Biochemist: The target is a polymerase beta nucleotidyltransferase domain-containing protein from Gammaproteobacteria.

Target sequence: MIDSIVSLAKVDDSIELVWLYGSRAQGTHHQESDFDLAVAFNDHSLSTFALRTRPECLAMEWAEHLNLPLDKVSIVDINHIPIALAFNVIEYGKLIYNNNPLLFYKEQNRINSMFEHQLIESKRSALYE

Starting nanobody, numbered sequentially along the chain: EVQLVESGGGLVQAGGSLRLSCAASGSISNRYARRWYRQAPGKQRELVASIYDDGGPDYVDSVKGRFTISRDNAENTLYLQMNSLKPEDTAVYYCWDKVLGASTYSYWGQGTQVTVSS

Folding the sequences together gives this model.
């Protein structure tokens, strides 16, 4: 199944990186577990509506190609999710498709920096409660 | 564990109106987006309308000006007001809910049938 997901990513020119995360990436899954995927797309000039709906459009398309129920494929855009989730993806997930090694390092640096900033702000707020 | 239950579907003549509801059971936090999708026989499920905690509503072109997505103040019920219905609006309508926190969860309802007769 992962090989089939990688094959779908390879033929889609809009996709640069794919991570598997969640229970399947950690090996705690069972047969009915979802495929939790995060994607780095290469086009950020779309309308807000298009950007926000692109992951679900892709998830439904991939579920159909894989002969899976629609609720078994979950896709998020690594650039449009809460930083805590993005950090979990890069820290505990597996990069299963890499079409852009430079972008991979840029995303890791961005997410690590944003997560560290969020932790600092969280600690500062707790001190001033 | 969240369950979504749609209601308000039925048979209506072209030009008519229906109001769909989607009730969520259970407690939901970190809600990202709620949407209506529809699926006509033999076709892929398609987006109809979206609403987000921080934005929207947004609509596909084929329903703009006719459909309105909304939510109640408690955010446990999602609505779709459908006016000026056309036979091509005939489909099973699904509500969809997505939560983004440290983990991702998405939920589909069971669907409610809308049939628009000419």

Structural biologist: The structures and outcomes discussed here are a model's predictions, plausible but not verified by measurement.

Biochemist: What does the nanobody mutant with D58E in CDR2 and A102T in CDR3 do?

Structural biologist: It comes out ahead in the prediction and becomes the parent sequence, the basis for further mutants. E58 rests against target F49, as aspartate did, and T102 keeps the backbone hydrogen bond to target N88. These unchanged contacts don't explain the gain, and neither replacement can be credited alone.

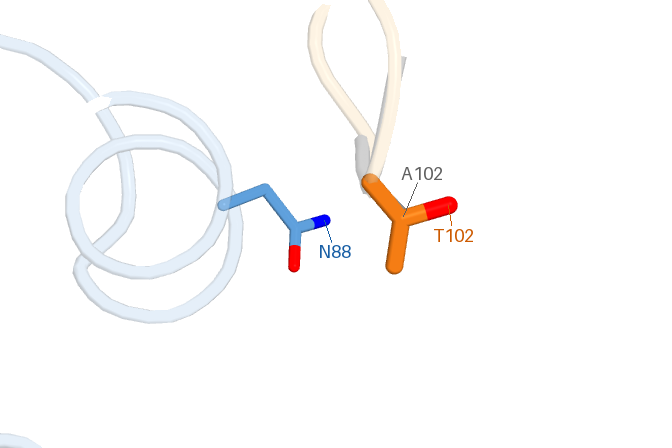
A102T is shown beside target N88, with the old side chain gray, the new one orange and target residues blue. Throughout, dashed lines are the polar contacts of just the one model drawn; the text follows the consensus of the predictions, so the two can differ.

Biochemist: What about R35Q, in CDR1?

Structural biologist: That is expected to be a much weaker binder. The arginine forms a salt bridge with target E56, hydrogen-bonds to the backbone of target R52 and lies against the target's T53 and E56. Shorter, neutral glutamine only grazes T53, and the nanobody's Q44 also loses its hydrogen bond to target E64. This site probably needs both reach and positive charge.

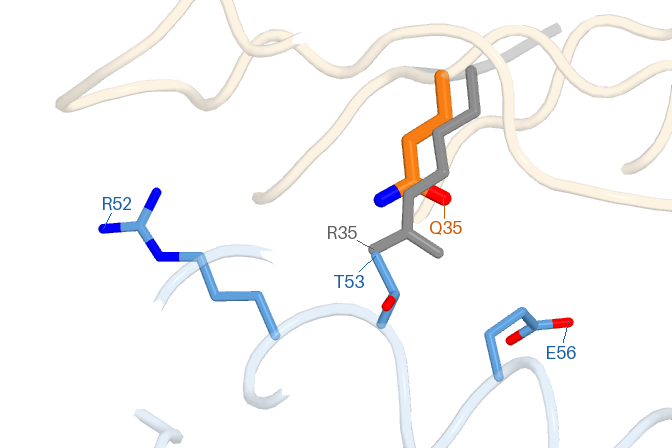
R35Q is shown with target R52, T53 and E56.

Biochemist: And L100V, in CDR3?

Structural biologist: It falls behind in the prediction. Valine still meets target P82, but the nanobody's K98 loses its hydrogen bond to the backbone of target I75. A shorter side chain that branches close to the backbone may seat the loop differently.

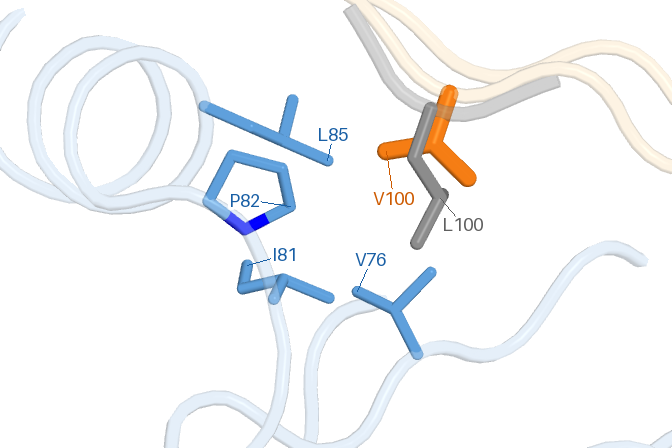
L100V is shown with target V76, I81, P82 and L85.

Biochemist: How does L100F fare together with Y59R in CDR2?

Structural biologist: The prediction is about level, so the parent sequence stays. Phenylalanine extends the hydrophobic contact from target P82 to I81 and L85. However, R59 gives up tyrosine's faint touch on target F49, and the nanobody's T102 loses its bond to target N88. Gains and losses may cancel.

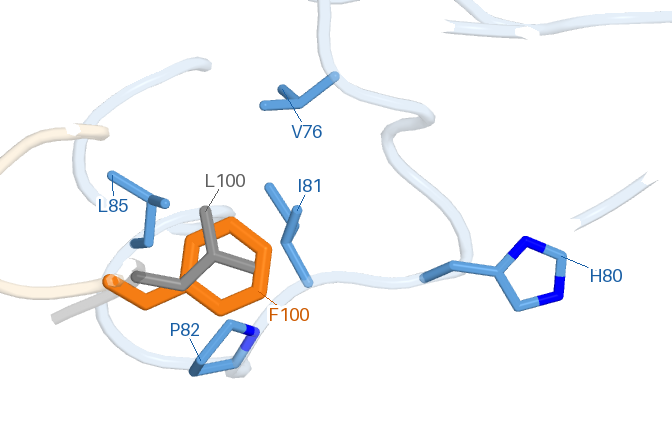
L100F is shown with target V76, H80, I81, P82 and L85.

Biochemist: What happens with T104L, in CDR3?

Structural biologist: A weaker binder is expected. Leucine trades threonine's hydrogen bond to target Y21 for packing against target V76, I81 and L85. The nanobody's Y32 gains a bond to the backbone of target H80, but its K98, T102 and W108 lose their respective contacts with target I75, N88 and L70. The added bulk seems to displace the loop.

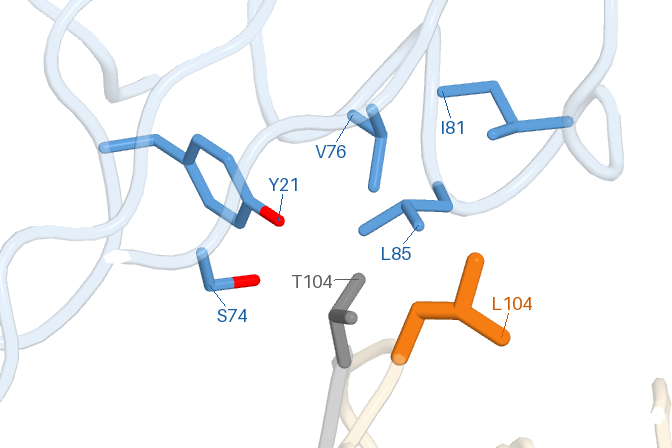
T104L is shown with target Y21, S74, V76, I81 and L85.

Biochemist: And Y59D?

Structural biologist: It comes out far behind in the prediction. Tyrosine and aspartate both merely brush target F49, so the contacts don't explain it. Since the mutant containing R59 holds level, a negative charge beside the nanobody's E58 may matter more than losing the ring.

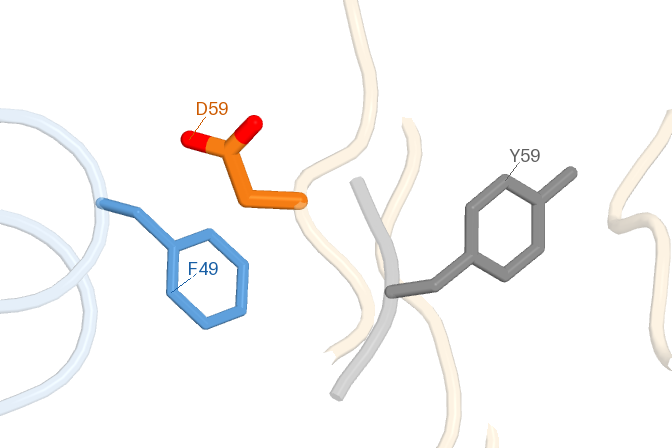
Y59D is shown near target F49, with the old binder laid onto the new pose.

Biochemist: What does G101S do in CDR3?

Structural biologist: This mutant is expected to be a stronger binder and becomes the parent sequence. Glycine skims target L85, and serine skims both P82 and L85, while the nanobody's W108 loses contact with target L70. That hardly accounts for the gain, though serine might restrain a flexible loop while adding little bulk.

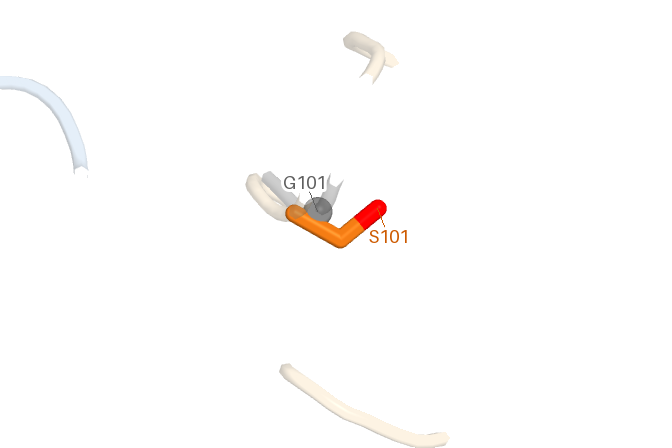
G101S is shown, with no target residue close enough to be drawn.

Biochemist: What about S101I with S103N, in the same loop?

Structural biologist: The prediction puts the pair far behind. As with the serines, position 101 only grazes target P82 and L85, and position 103 only L85. Meanwhile, the nanobody's K98 loses its bond to target I75. The larger side chains may distort the loop, but either could be responsible.

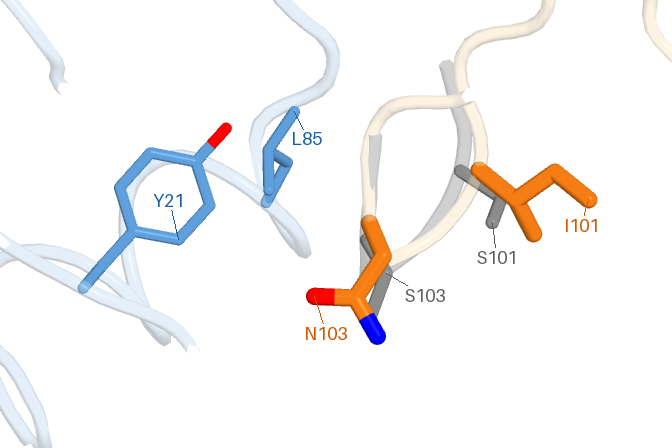
S101I and S103N are shown with target Y21 and L85.

Biochemist: And S101M with S103A?

Structural biologist: A much weaker binder is expected here too. Both new residues only brush target L85, and the light touch on P82 disappears, which explains little. Both pairs put a large hydrophobic residue at 101 and remove the serine at 103, so either feature could carry the cost.

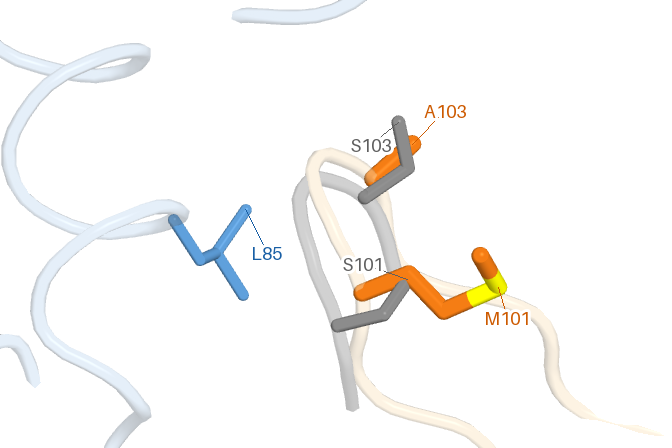
S101M and S103A are shown with target L85.

Biochemist: How about T102S with T104W?

Structural biologist: That mutant lands far behind in the prediction. Tryptophan lies against target P82 and L85, abandoning threonine's contacts with target Y21 and V76, and S102 loses the bond to target N88. The nanobody's D54, K98 and L100 also lose their respective contacts with target R52, I75 and P82. Crowding by the large ring would fit the T104L result, although T102S may contribute.

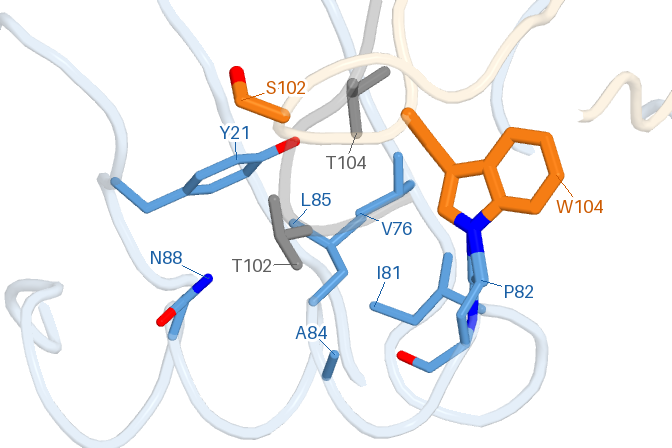
T104W and T102S are shown with target Y21, V76, I81, P82, A84, L85 and N88.

Biochemist: What does T102I do alone?

Structural biologist: Predicted binding is essentially unchanged, and threonine stays. The hydrogen bond to target N88 comes from the nanobody's backbone, so isoleucine keeps it. The threonine hydroxyl appears dispensable.

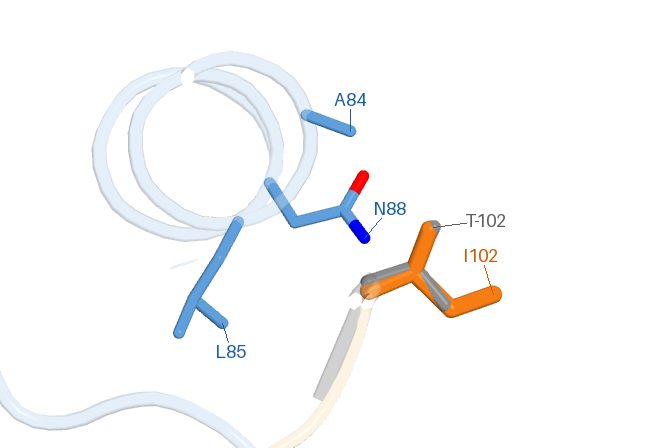
T102I is shown with target A84, L85 and N88.

Biochemist: And S50T with D54T, in CDR2?

Structural biologist: Together they are expected to give a much weaker binder. Where serine skims target F49 and T53, T50 presses against F49. T54, however, loses aspartate's salt bridge to target R52 and makes no lasting contact. The lost charge pairing is a plausible cause, but crowding at 50 can't be excluded.

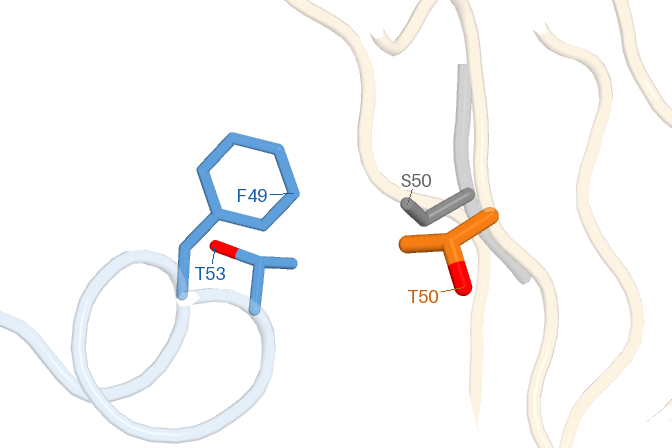
S50T is shown with target F49 and T53.

Biochemist: What about R35I?

Structural biologist: It comes out behind in the prediction. Isoleucine lies against target E56 but cannot reproduce arginine's salt bridge or its bond to the backbone of target R52. The nanobody's Q44 and T102 lose their hydrogen bonds too. Its Y32 gains bonds to target R52 and H80, and its R45 meets target M60, apparently without making up the loss.

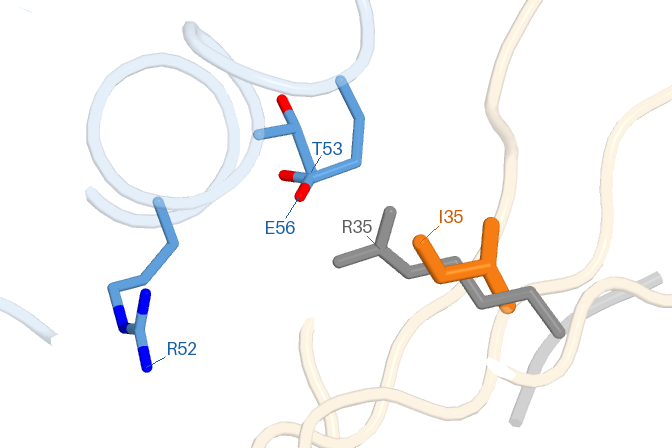
R35I is shown with target R52, T53 and E56.

Biochemist: How does Y32F in CDR1 fare with Y52F in CDR2?

Structural biologist: The pair roughly ties with the parent sequence in the prediction and isn't kept. The nanobody's F32 lies more firmly against target R52 than tyrosine did, and its F52 keeps contact with that arginine while adding target F49. Neither hydroxyl seems essential, yet the extra packing brings no evident benefit.

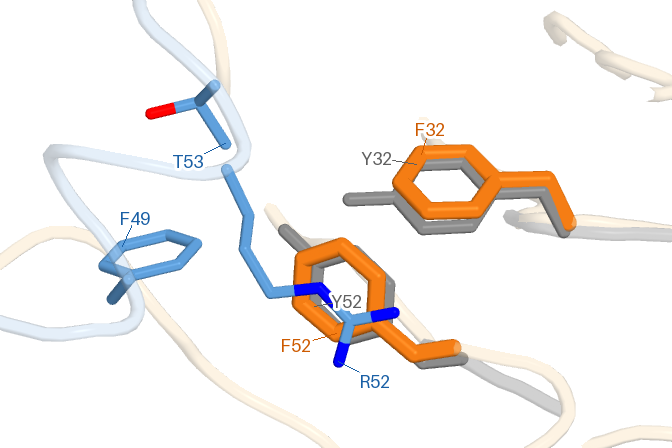
Y52F and Y32F are shown with target F49, R52 and T53.

Biochemist: And T104A?

Structural biologist: It comes out ahead in the prediction and becomes the parent sequence. Alanine gives up threonine's hydrogen bond to target Y21 and its packing on target V76, only lightly touching those residues and L85. Considered alongside leucine and tryptophan, this suggests that space is tight, and that letting the loop settle matters more than the hydrogen bond.

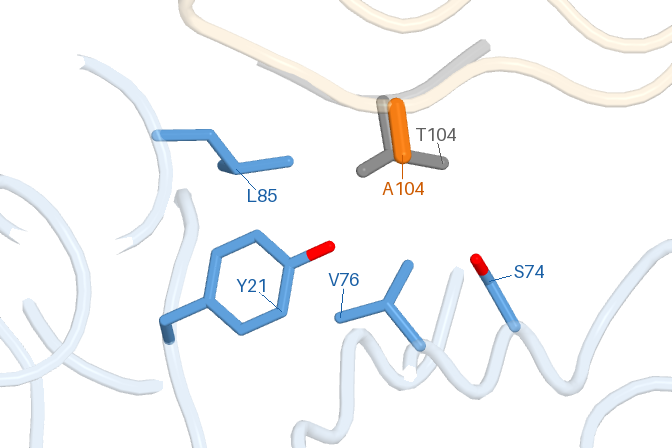
T104A is shown with target Y21, S74, V76 and L85.

Biochemist: What does S29P do in CDR1?

Structural biologist: It makes no appreciable difference to the prediction, so serine stays. Neither residue has a lasting contact with the target, and the loop appears to tolerate proline's rigidity.

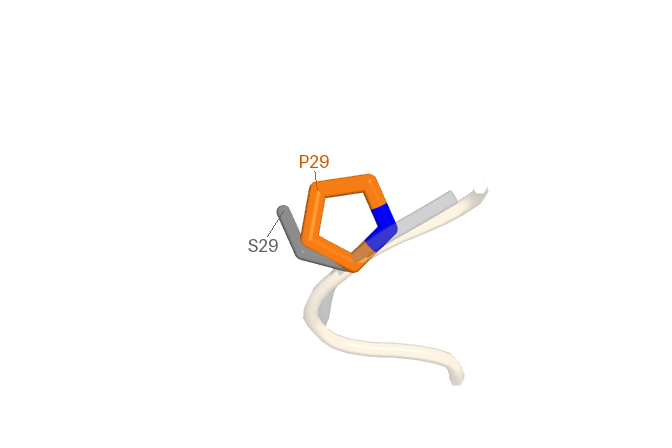
S29P is shown, with no target residue close enough to be drawn.

Biochemist: And Y52Q?

Structural biologist: Expected binding is about the same, and tyrosine stays. Glutamine still lies against target R52, so a ring seems unnecessary. The nanobody's E58 gains a salt bridge to that arginine and its R45 meets target M60, while its V60 leaves target F49. These shifts may offset one another.

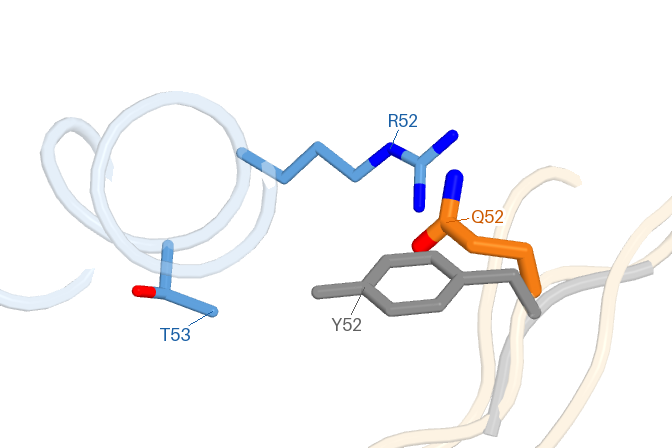
Y52Q is shown with target R52 and T53.

Biochemist: Which design is best overall?

Structural biologist: The one carrying D58E, G101S, A102T and T104A. It comes out far ahead of the start in the prediction, with a confidently modelled interface.

Final sequence: EVQLVESGGGLVQAGGSLRLSCAASGSISNRYARRWYRQAPGKQRELVASIYDDGGPEYVDSVKGRFTISRDNAENTLYLQMNSLKPEDTAVYYCWDKVLSTSAYSYWGQGTQVTVSS

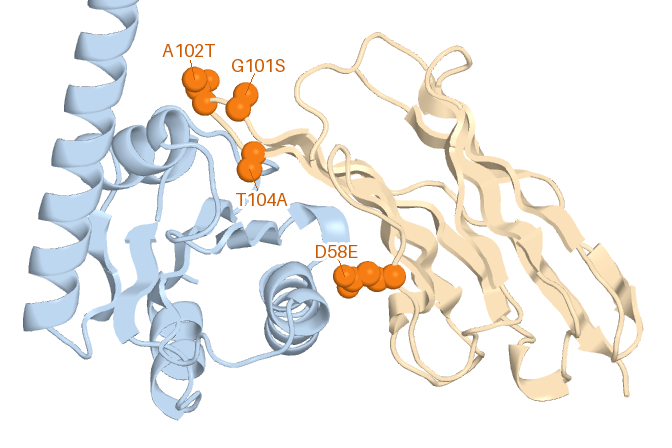
The whole final complex is shown with the target pale blue, the binder pale orange and the side chains that differ from the start as orange spheres.

Biochemist: So what does this target want from a binder?

Structural biologist: The predictions favor positive charge at target E56, supplied by the nanobody's R35 and K98, which also bond to the target backbone at R52 and I75, respectively. Around them, the nanobody's L47, E58 and V60 cover target F49, its Y37 and W108 meet target M60, its W96 lies against target E56, and its Q44 bonds to target E64. These contacts are modelled, but few are probed by replacements.

In CDR3, the predictions favor a hydrophobic residue such as leucine at 100 against target I81 and P82, a backbone at 102 placed to bond with target N88, and small residues nearby: serine at 101 and alanine at 104. Nanobody positions 29, 32 and 52 look tolerant of the replacements tried.

The predictions argue against replacing R35, putting valine at 100 or aspartate at 59, and adding bulk at 104. From paired replacements only, they also caution against large residues at 101 and against changing S103, S50 or D54. Extra hydrophobic contact appears to help little when it costs the loop its hydrogen bonds to the target.